Engineer: A loop tyrosine stands out at this site on the target, a YdhG-like domain-containing protein from Streptomycetaceae.

The target sequence is MDRVQEYIDAIPPGHRPLFDRVSGLILKEFPQVSVALSYGMPTYRVGKRRLYIGVWWHGVSIYGWGTDRDGGFSARHPTLISGKATIRLRSMDMAAVTDDELRALIRAALTA

The starting 64-residue minibinder is QEPKYNFSPAQRLAKRLIREYGVDADIDFLHSFKKSKNIDKLSESEIKESVKEFAEDYKEVFDQ

The predicted pose of the binder on its target:
Amino acid sequence: MDRVQEYIDAIPPGHRPLFDRVSGLILKEFPQVSVALSYGMPTYRVGKRRLYIGVWWHGVSIYGWGTDRDGGFSARHPTLISGKATIRLRSMDMAAVTDDELRALIRAALTA
Amino acid sequence: QEPKYNFSPAQRLAKRLIREYGVDADIDFLHSFKKSKNIDKLSESEIKESVKEFAEDYKEVFDQ
């Protein structure tokens, strides 16, 4: 049984395109990435690095990055930062955040 | 509209212990952790062990 696929299949339609965009960019940048559920959410691992992608009531949250390891994402998008270490993406944010910015975040977070 | 989370005695214990380890994690992340460990069915000693492992793992990832 693929627990990650069950999670993905249960994502509400309003959040699914946003999740697919983030997940698809991770898989493209790191084809070797390992994907499993950790702490109840899809977790993408490369070596000792990992990104957690959680789908919640507001949309999609990204964990596992730091301000010195986010490709400048938090500095460019401070209104998308929740607390110390959370990026919160809503469906309305899809047009305002580019794929290049997401790729830069993903590379910075998952590259040792 | 933010969700309202249920706070059982086990969940309150876990939340207190997580805070005592100095972890200030997102509320949705913490709720998902507690649910994934099914903490309401754990003994007090199992809760302490699960929280210790979580806090160490969290700090390794987020406290560079």

How do they meet?

Analyst: Every structure and binding outcome here is a prediction from a modeled interface, not a measurement. That tyrosine, target Y39, is surrounded by binder F29, F33 and S36 from helix 2 and F54 and D57 from helix 3. Binder F29 and F62 also cover target Y52 and Y63.

Engineer: If P3→M/D28→F were adopted, would it be worth keeping?

Analyst: No, predicted binding falls sharply. Binder P3, in the opening loop, rests on target W57, and D28, in helix 2, on target W56. The variant has no reliable placement, and neither edit can be blamed alone.

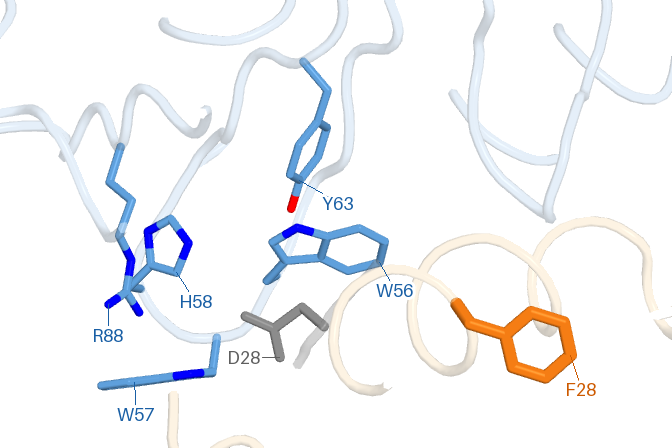
D28→F is overlaid on the earlier pose near target W56 and W57, with the old side chain gray, the new orange and target residues blue. Throughout, dashed lines are the polar contacts of just the one model drawn; the text goes by what most predictions agree on, which may be fewer bonds.

Engineer: How does E2→V/F33→W/D57→L/V61→D change affinity?

Analyst: The prediction is that it drops. Leucine cannot make D57's hydrogen bond to target Y39 or its salt bridge to target R50. Binder V2 leaves target W57, and binder S36 leaves Y39, although W33 stays against it. The new D61 bonds to target R50 and Y52, apparently without compensating.

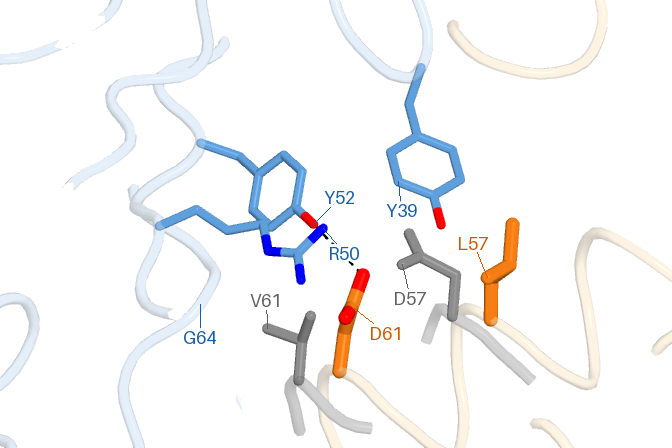
V61→D/D57→L is shown with target Y39, R50 and Y52.

Engineer: Would Q1→M be a stronger or weaker candidate?

Analyst: Weaker, as modeled. The terminal glutamine grazes target W57, whereas methionine finds no lasting partner, and binder V61 slips off target G64. These small changes hardly explain the result.

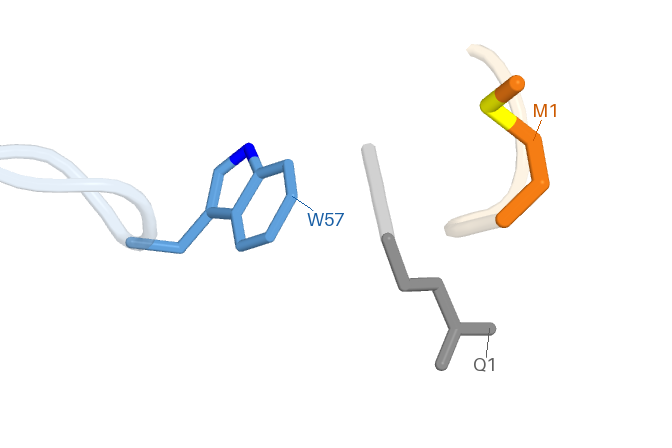
Q1→M is shown with target W57.

Engineer: Is F29→I/F33→Q predicted to strengthen or weaken binding?

Analyst: Predicted to weaken it greatly, with no dependable pose. Both helix 2 rings lie against target Y39, and F29 also reaches target M41, Y52 and Y63. A shorter branched chain and a polar amide probably cover that aromatic surface poorly.

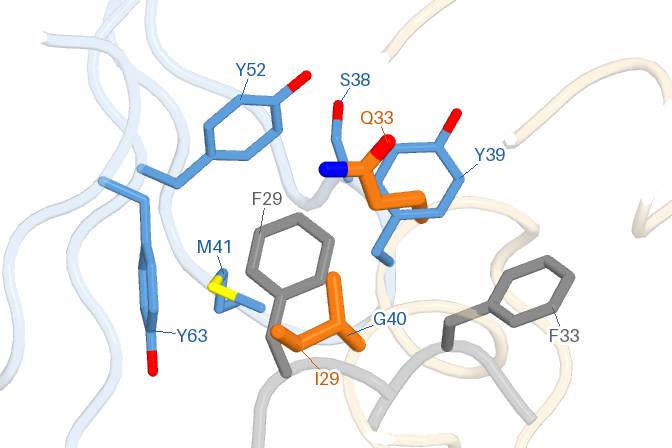
F29→I/F33→Q is overlaid on the earlier pose beside target Y39, M41, Y52 and Y63.

Engineer: Would D28→N/F29→M/F62→V/D63→G be worth keeping?

Analyst: No, computed binding declines steeply and placement becomes uncertain. Besides altering D28 and F29, this step shrinks F62, which meets target Y52, Y63, G64 and A85. Binder D63 has no stable contact, but glycine could loosen helix 3.

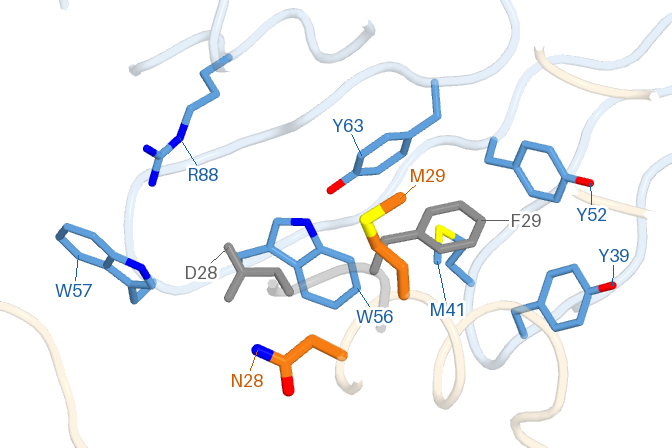
F29→M/D28→N is overlaid on the earlier pose near target Y39, Y52, W56 and Y63.

Engineer: What does Y5→R/R19→K/H31→E/F62→M do to affinity?

Analyst: It raises predicted affinity, so this variant replaces the start as the incumbent, the design later edits build on. Positions 5, 19 and 31, in the opening loop, helix 1 and helix 2, have no steady contacts before or after. Flexible M62 keeps target Y63 and G64 while leaving Y52 and A85, and binder D28 gains a hydrogen bond to target H58. No edit earns the credit alone.

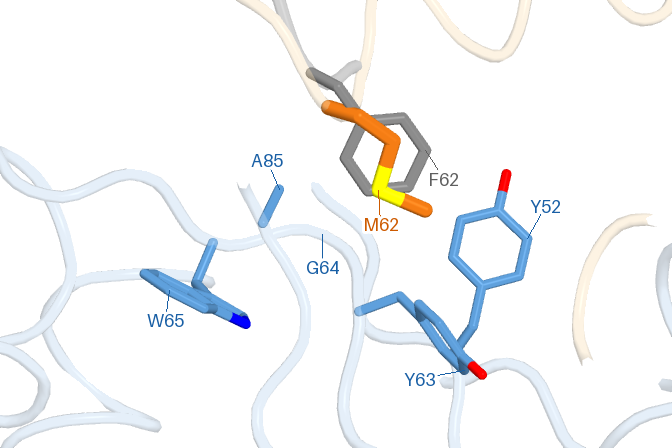
F62→M is shown with target Y52, Y63, G64 and A85.

Engineer: Would R5→Y/E31→Y make a stronger or weaker candidate?

Analyst: Much weaker, by prediction. Y5 only brushes target W57, and Y31 has no steady partner. Hydrogen bonds from binder D28 to target H58 and binder D57 to target Y52 disappear, so the effect may be indirect.

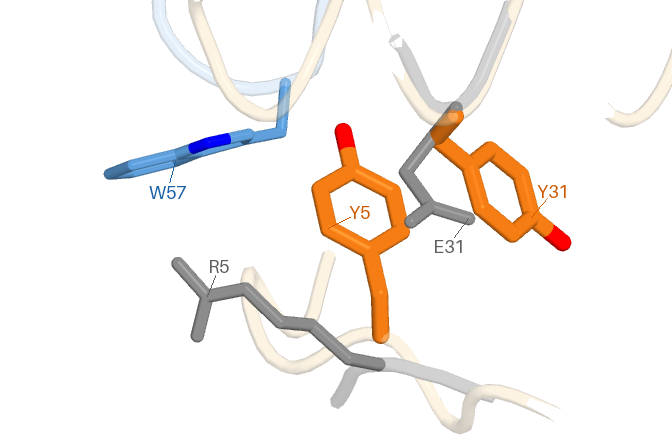
R5→Y/E31→Y is shown with target W57.

Engineer: Should E2→K/D28→V/F33→L/E60→F strengthen or weaken binding?

Analyst: It is predicted to weaken it severely, leaving no credible pose. E2, D28 and F33 normally meet target W57, W56 and Y39 respectively, while E60 in helix 3 skims target R50. Removing acids near a site bearing arginines may add to the cost of disturbed packing.

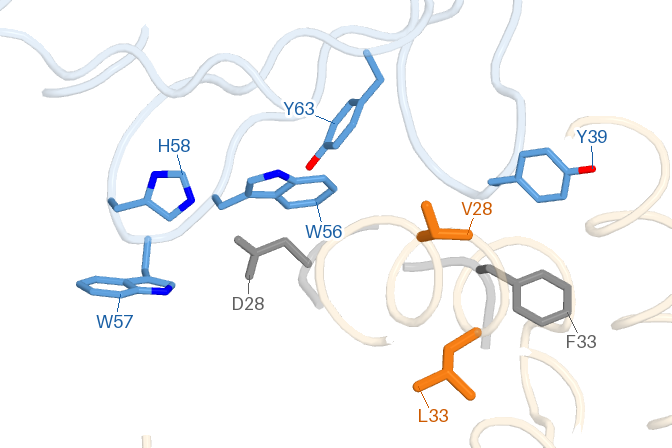
D28→V/F33→L is overlaid on the earlier pose near target Y39, W56 and H58.

Engineer: Is S50→T/Q64→N worth adopting?

Analyst: Yes, predicted binding improves, and it becomes the incumbent. Position 50 in helix 3 stays off the interface, while terminal N64 now grazes target R49 and R69. Binder D24 gains a salt bridge to target K84 and binder K37 meets target Y39, though binder D57 and V61 lose contact with target Y52. That suggests a subtle repositioning.

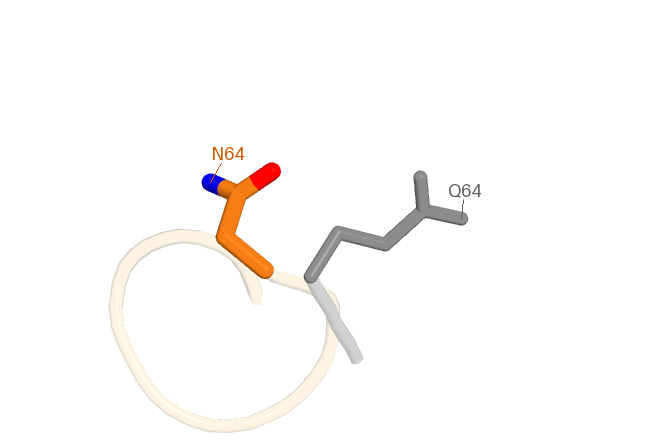
Q64→N is shown with no target residue close enough to draw.

Engineer: How does P3→M/D28→I/F54→T/M62→V affect affinity?

Analyst: Expected affinity falls a long way, and the pose is unresolved. In the incumbent, F54 flanks target Y39, and M62 reaches target Y52, Y63 and G64. Short, branched replacements may neither reach as far nor suit helix 3, but the residues facing target W56 and W57 change too.

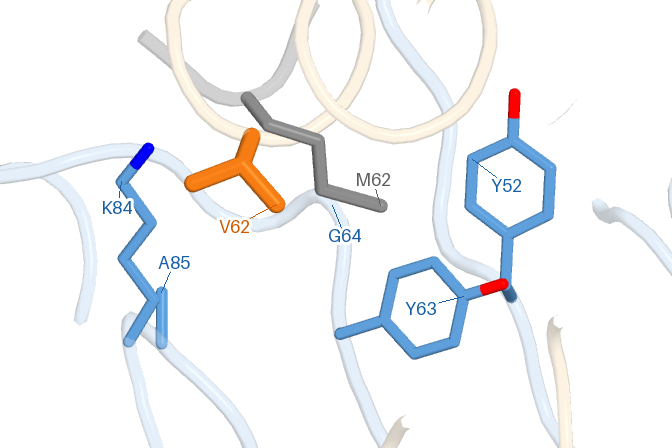
M62→V is shown with target Y52, Y63 and G64.

Engineer: Is E2→D/D24→N/S36→L/K37→S a stronger or weaker candidate?

Analyst: Far weaker in the model, with no trustworthy placement. Neutral asparagine cannot keep loop residue D24's salt bridge to target K84. S36 and K37 both border target Y39, and E2 touches target W57, so several causes are possible.

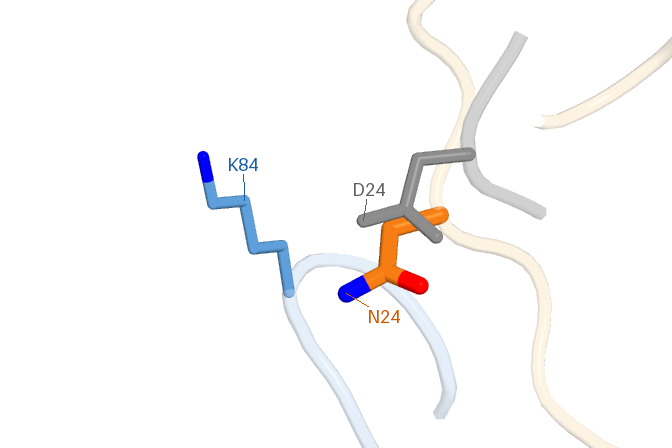
D24→N is shown with target K84.

Engineer: Is D24→Q/F29→L/F33→T/D57→Q expected to strengthen or weaken binding?

Analyst: Expected to weaken it greatly, and no settled pose emerges. This step removes rings lying against target Y39, along with the charges that pair with target K84 and R50. Both packing and electrostatics probably suffer.

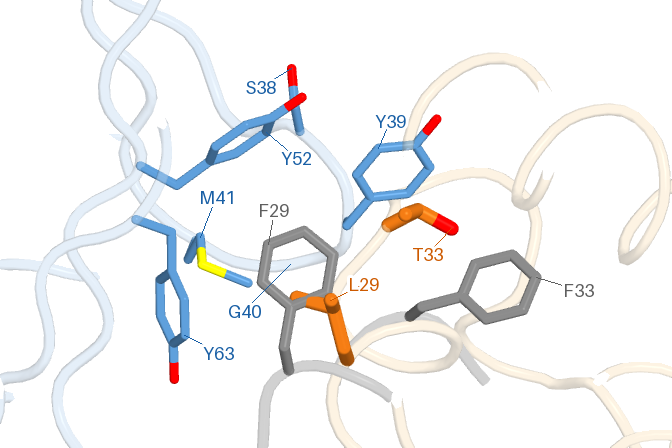
F29→L/F33→T is overlaid on the earlier pose beside target Y39, M41, Y52 and Y63.

Engineer: Would F29→H/F33→A/F54→N/D57→Y be worth keeping?

Analyst: No, predicted binding drops heavily, without a reliable pose. All the original residues contact target Y39. Smaller or more polar groups replace the phenylalanines, plausibly dismantling its hydrophobic enclosure, and tyrosine lacks D57's charge for target R50.

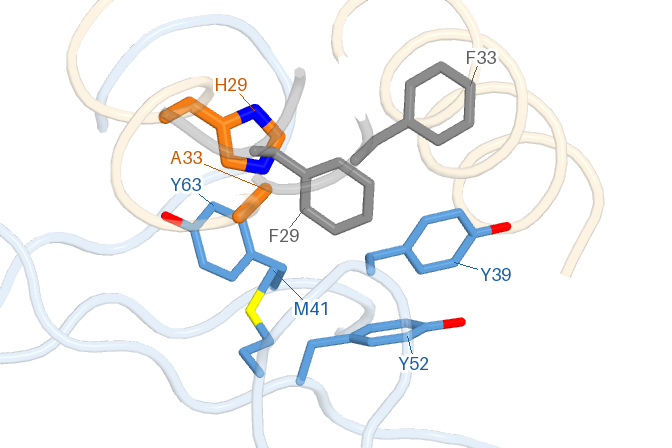
F29→H/F33→A is shown with target Y39, M41, Y52 and Y63.

Engineer: How does F29→L alone change affinity?

Analyst: It lowers computed affinity sharply. Leucine retains target M41 and Y63 but loses Y39 and Y52. Binder D24 and K37 also lose their partners, target K84 and Y39. Hydrophobicity alone seems insufficient here: the broad, flat ring probably spans the tyrosines as leucine cannot.

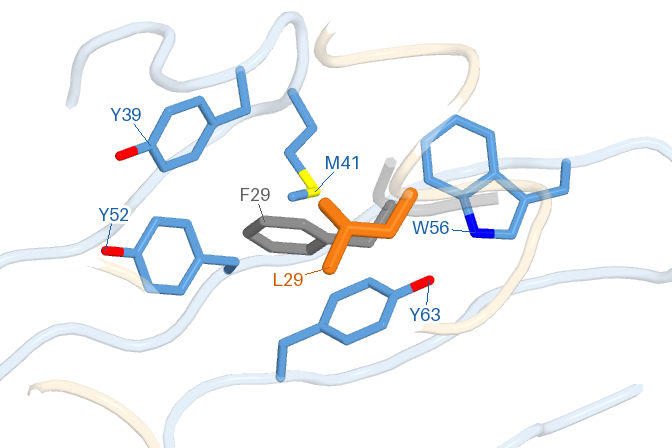
F29→L is shown with target Y39, M41, Y52 and Y63.

Engineer: Would S36→I be stronger or weaker?

Analyst: Much weaker, the prediction says, with placement uncertain. This helix 2 serine sits against target Y39, and a bulky branched chain may crowd the space that ring occupies. That would also fit the earlier variant containing S36→L.

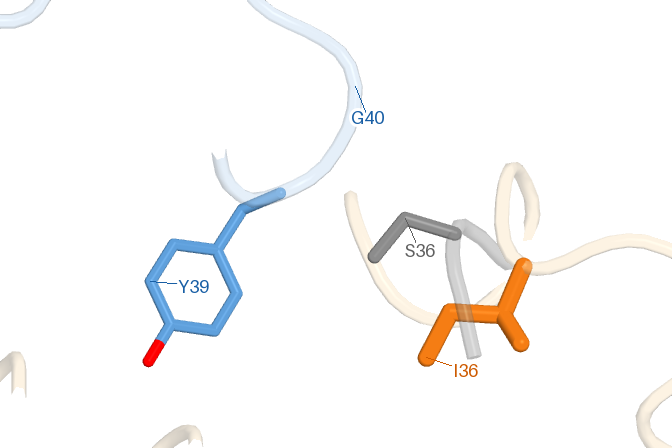
S36→I is shown with target Y39 and G40.

Engineer: Does Y21→R/A25→P/E44→P/N64→Q strengthen or weaken binding?

Analyst: It is predicted to weaken it. Positions 21 in helix 1, 25 in a loop and 44 in helix 3 remain without stable contacts, and Q64 grazes target R49 and R69 as N64 does. Binder D24's bridge to target K84 goes. The prolines might strain the backbone, but the contacts settle little.

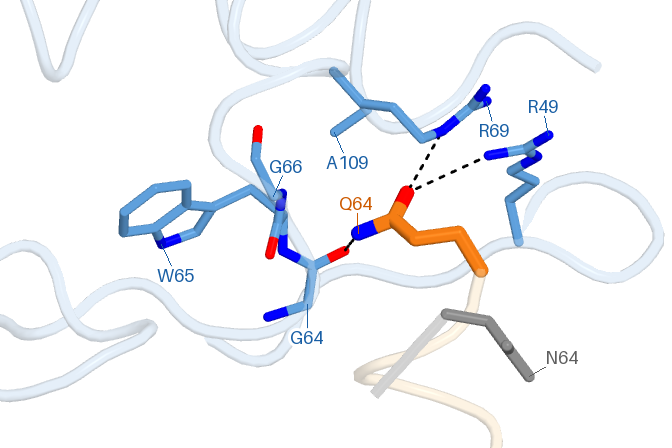
N64→Q is shown with target R49 and R69.

Engineer: If K34→M were adopted, would it be worth keeping?

Analyst: Yes, modeled binding improves, making this the incumbent. Neither side chain at this helix 2 position touches the target steadily, so contacts do not explain the gain. Binder D24's bridge to target K84 and binder D28's hydrogen bond to target H58 both vanish, suggesting that neither is essential.

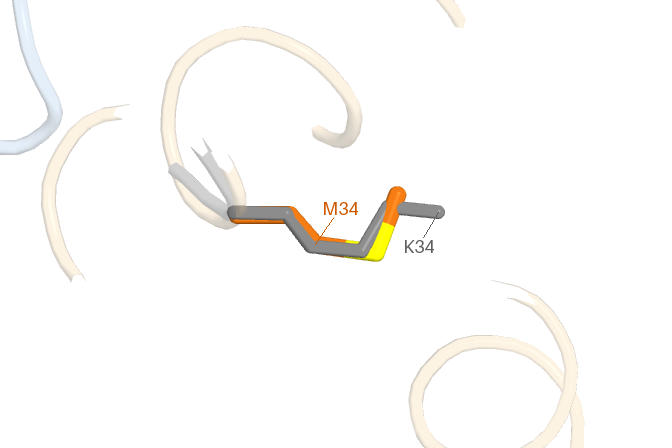
K34→M is shown with no target residue close enough to draw.

Engineer: What does D26→P/F33→L do to affinity?

Analyst: Predicted affinity falls steeply. Loop residue D26 hydrogen-bonds to target Y63 and lies against it and T86, whereas proline keeps only the packing on Y63. L33 still meets target Y39, but without an aromatic face. Either loss could matter.

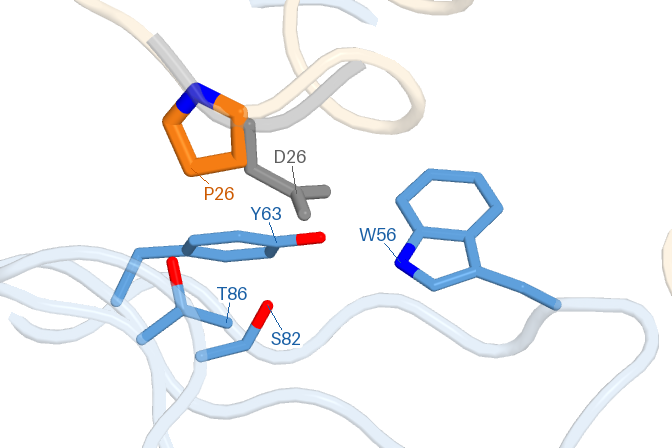
D26→P is shown with target Y63 and T86.

Engineer: Would D26→P/M62→Y be a stronger or weaker candidate?

Analyst: Weaker, as computed. P26 again gives up target T86 and the hydrogen bond to Y63. Y62 leaves target Y52 and Y63, hydrogen-bonds to the backbone of target G64 and reaches A85, while binder E60 gains a salt bridge to target R50. Those additions apparently fall short of the losses.

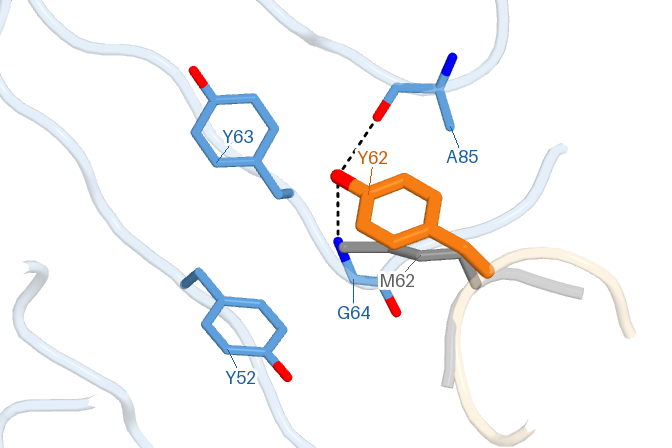
M62→Y is shown with target Y52, Y63, G64 and A85.

Engineer: Which design comes out best overall?

Analyst: The incumbent carrying Y5→R/R19→K/H31→E/K34→M/S50→T/F62→M/Q64→N. It is predicted to bind far better than the start, with a confidently modeled interface.

Its sequence is QEPKRNFSPAQRLAKRLIKEYGVDADIDFLESFMKSKNIDKLSESEIKETVKEFAEDYKEVMDN

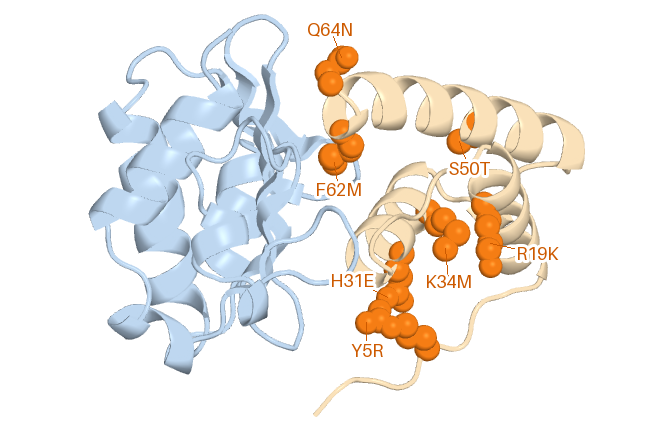
The final complex shows the target in pale blue and the binder in pale orange, with side chains that differ from the start as orange spheres.

Engineer: What does this target want from a binder?

Analyst: The predictions favor an enclosure for target Y39: phenylalanines at binder positions 29, 33 and 54, a small serine at 36, and an aspartate at 57 that hydrogen-bonds to the tyrosine and pairs with target R50. Binder S32 adds a hydrogen bond to Y39's backbone. The evidence is cleanest for F29 and S36, each changed alone.

Around that core, they favor binder D26 bonding to target Y63, flexible M62 across target Y52, Y63 and G64, and binder E2, P3 and D28 against target W57 and W56, although these preferences rest on combined edits. The improving steps mostly alter positions with no steady target contact, but other such edits hurt. The predictions argue against leucine at binder position 29 and bulk at 36 and, less directly, against proline at 26, hydrophobic replacements for D28, and stripping the rings or the aspartate from around target Y39.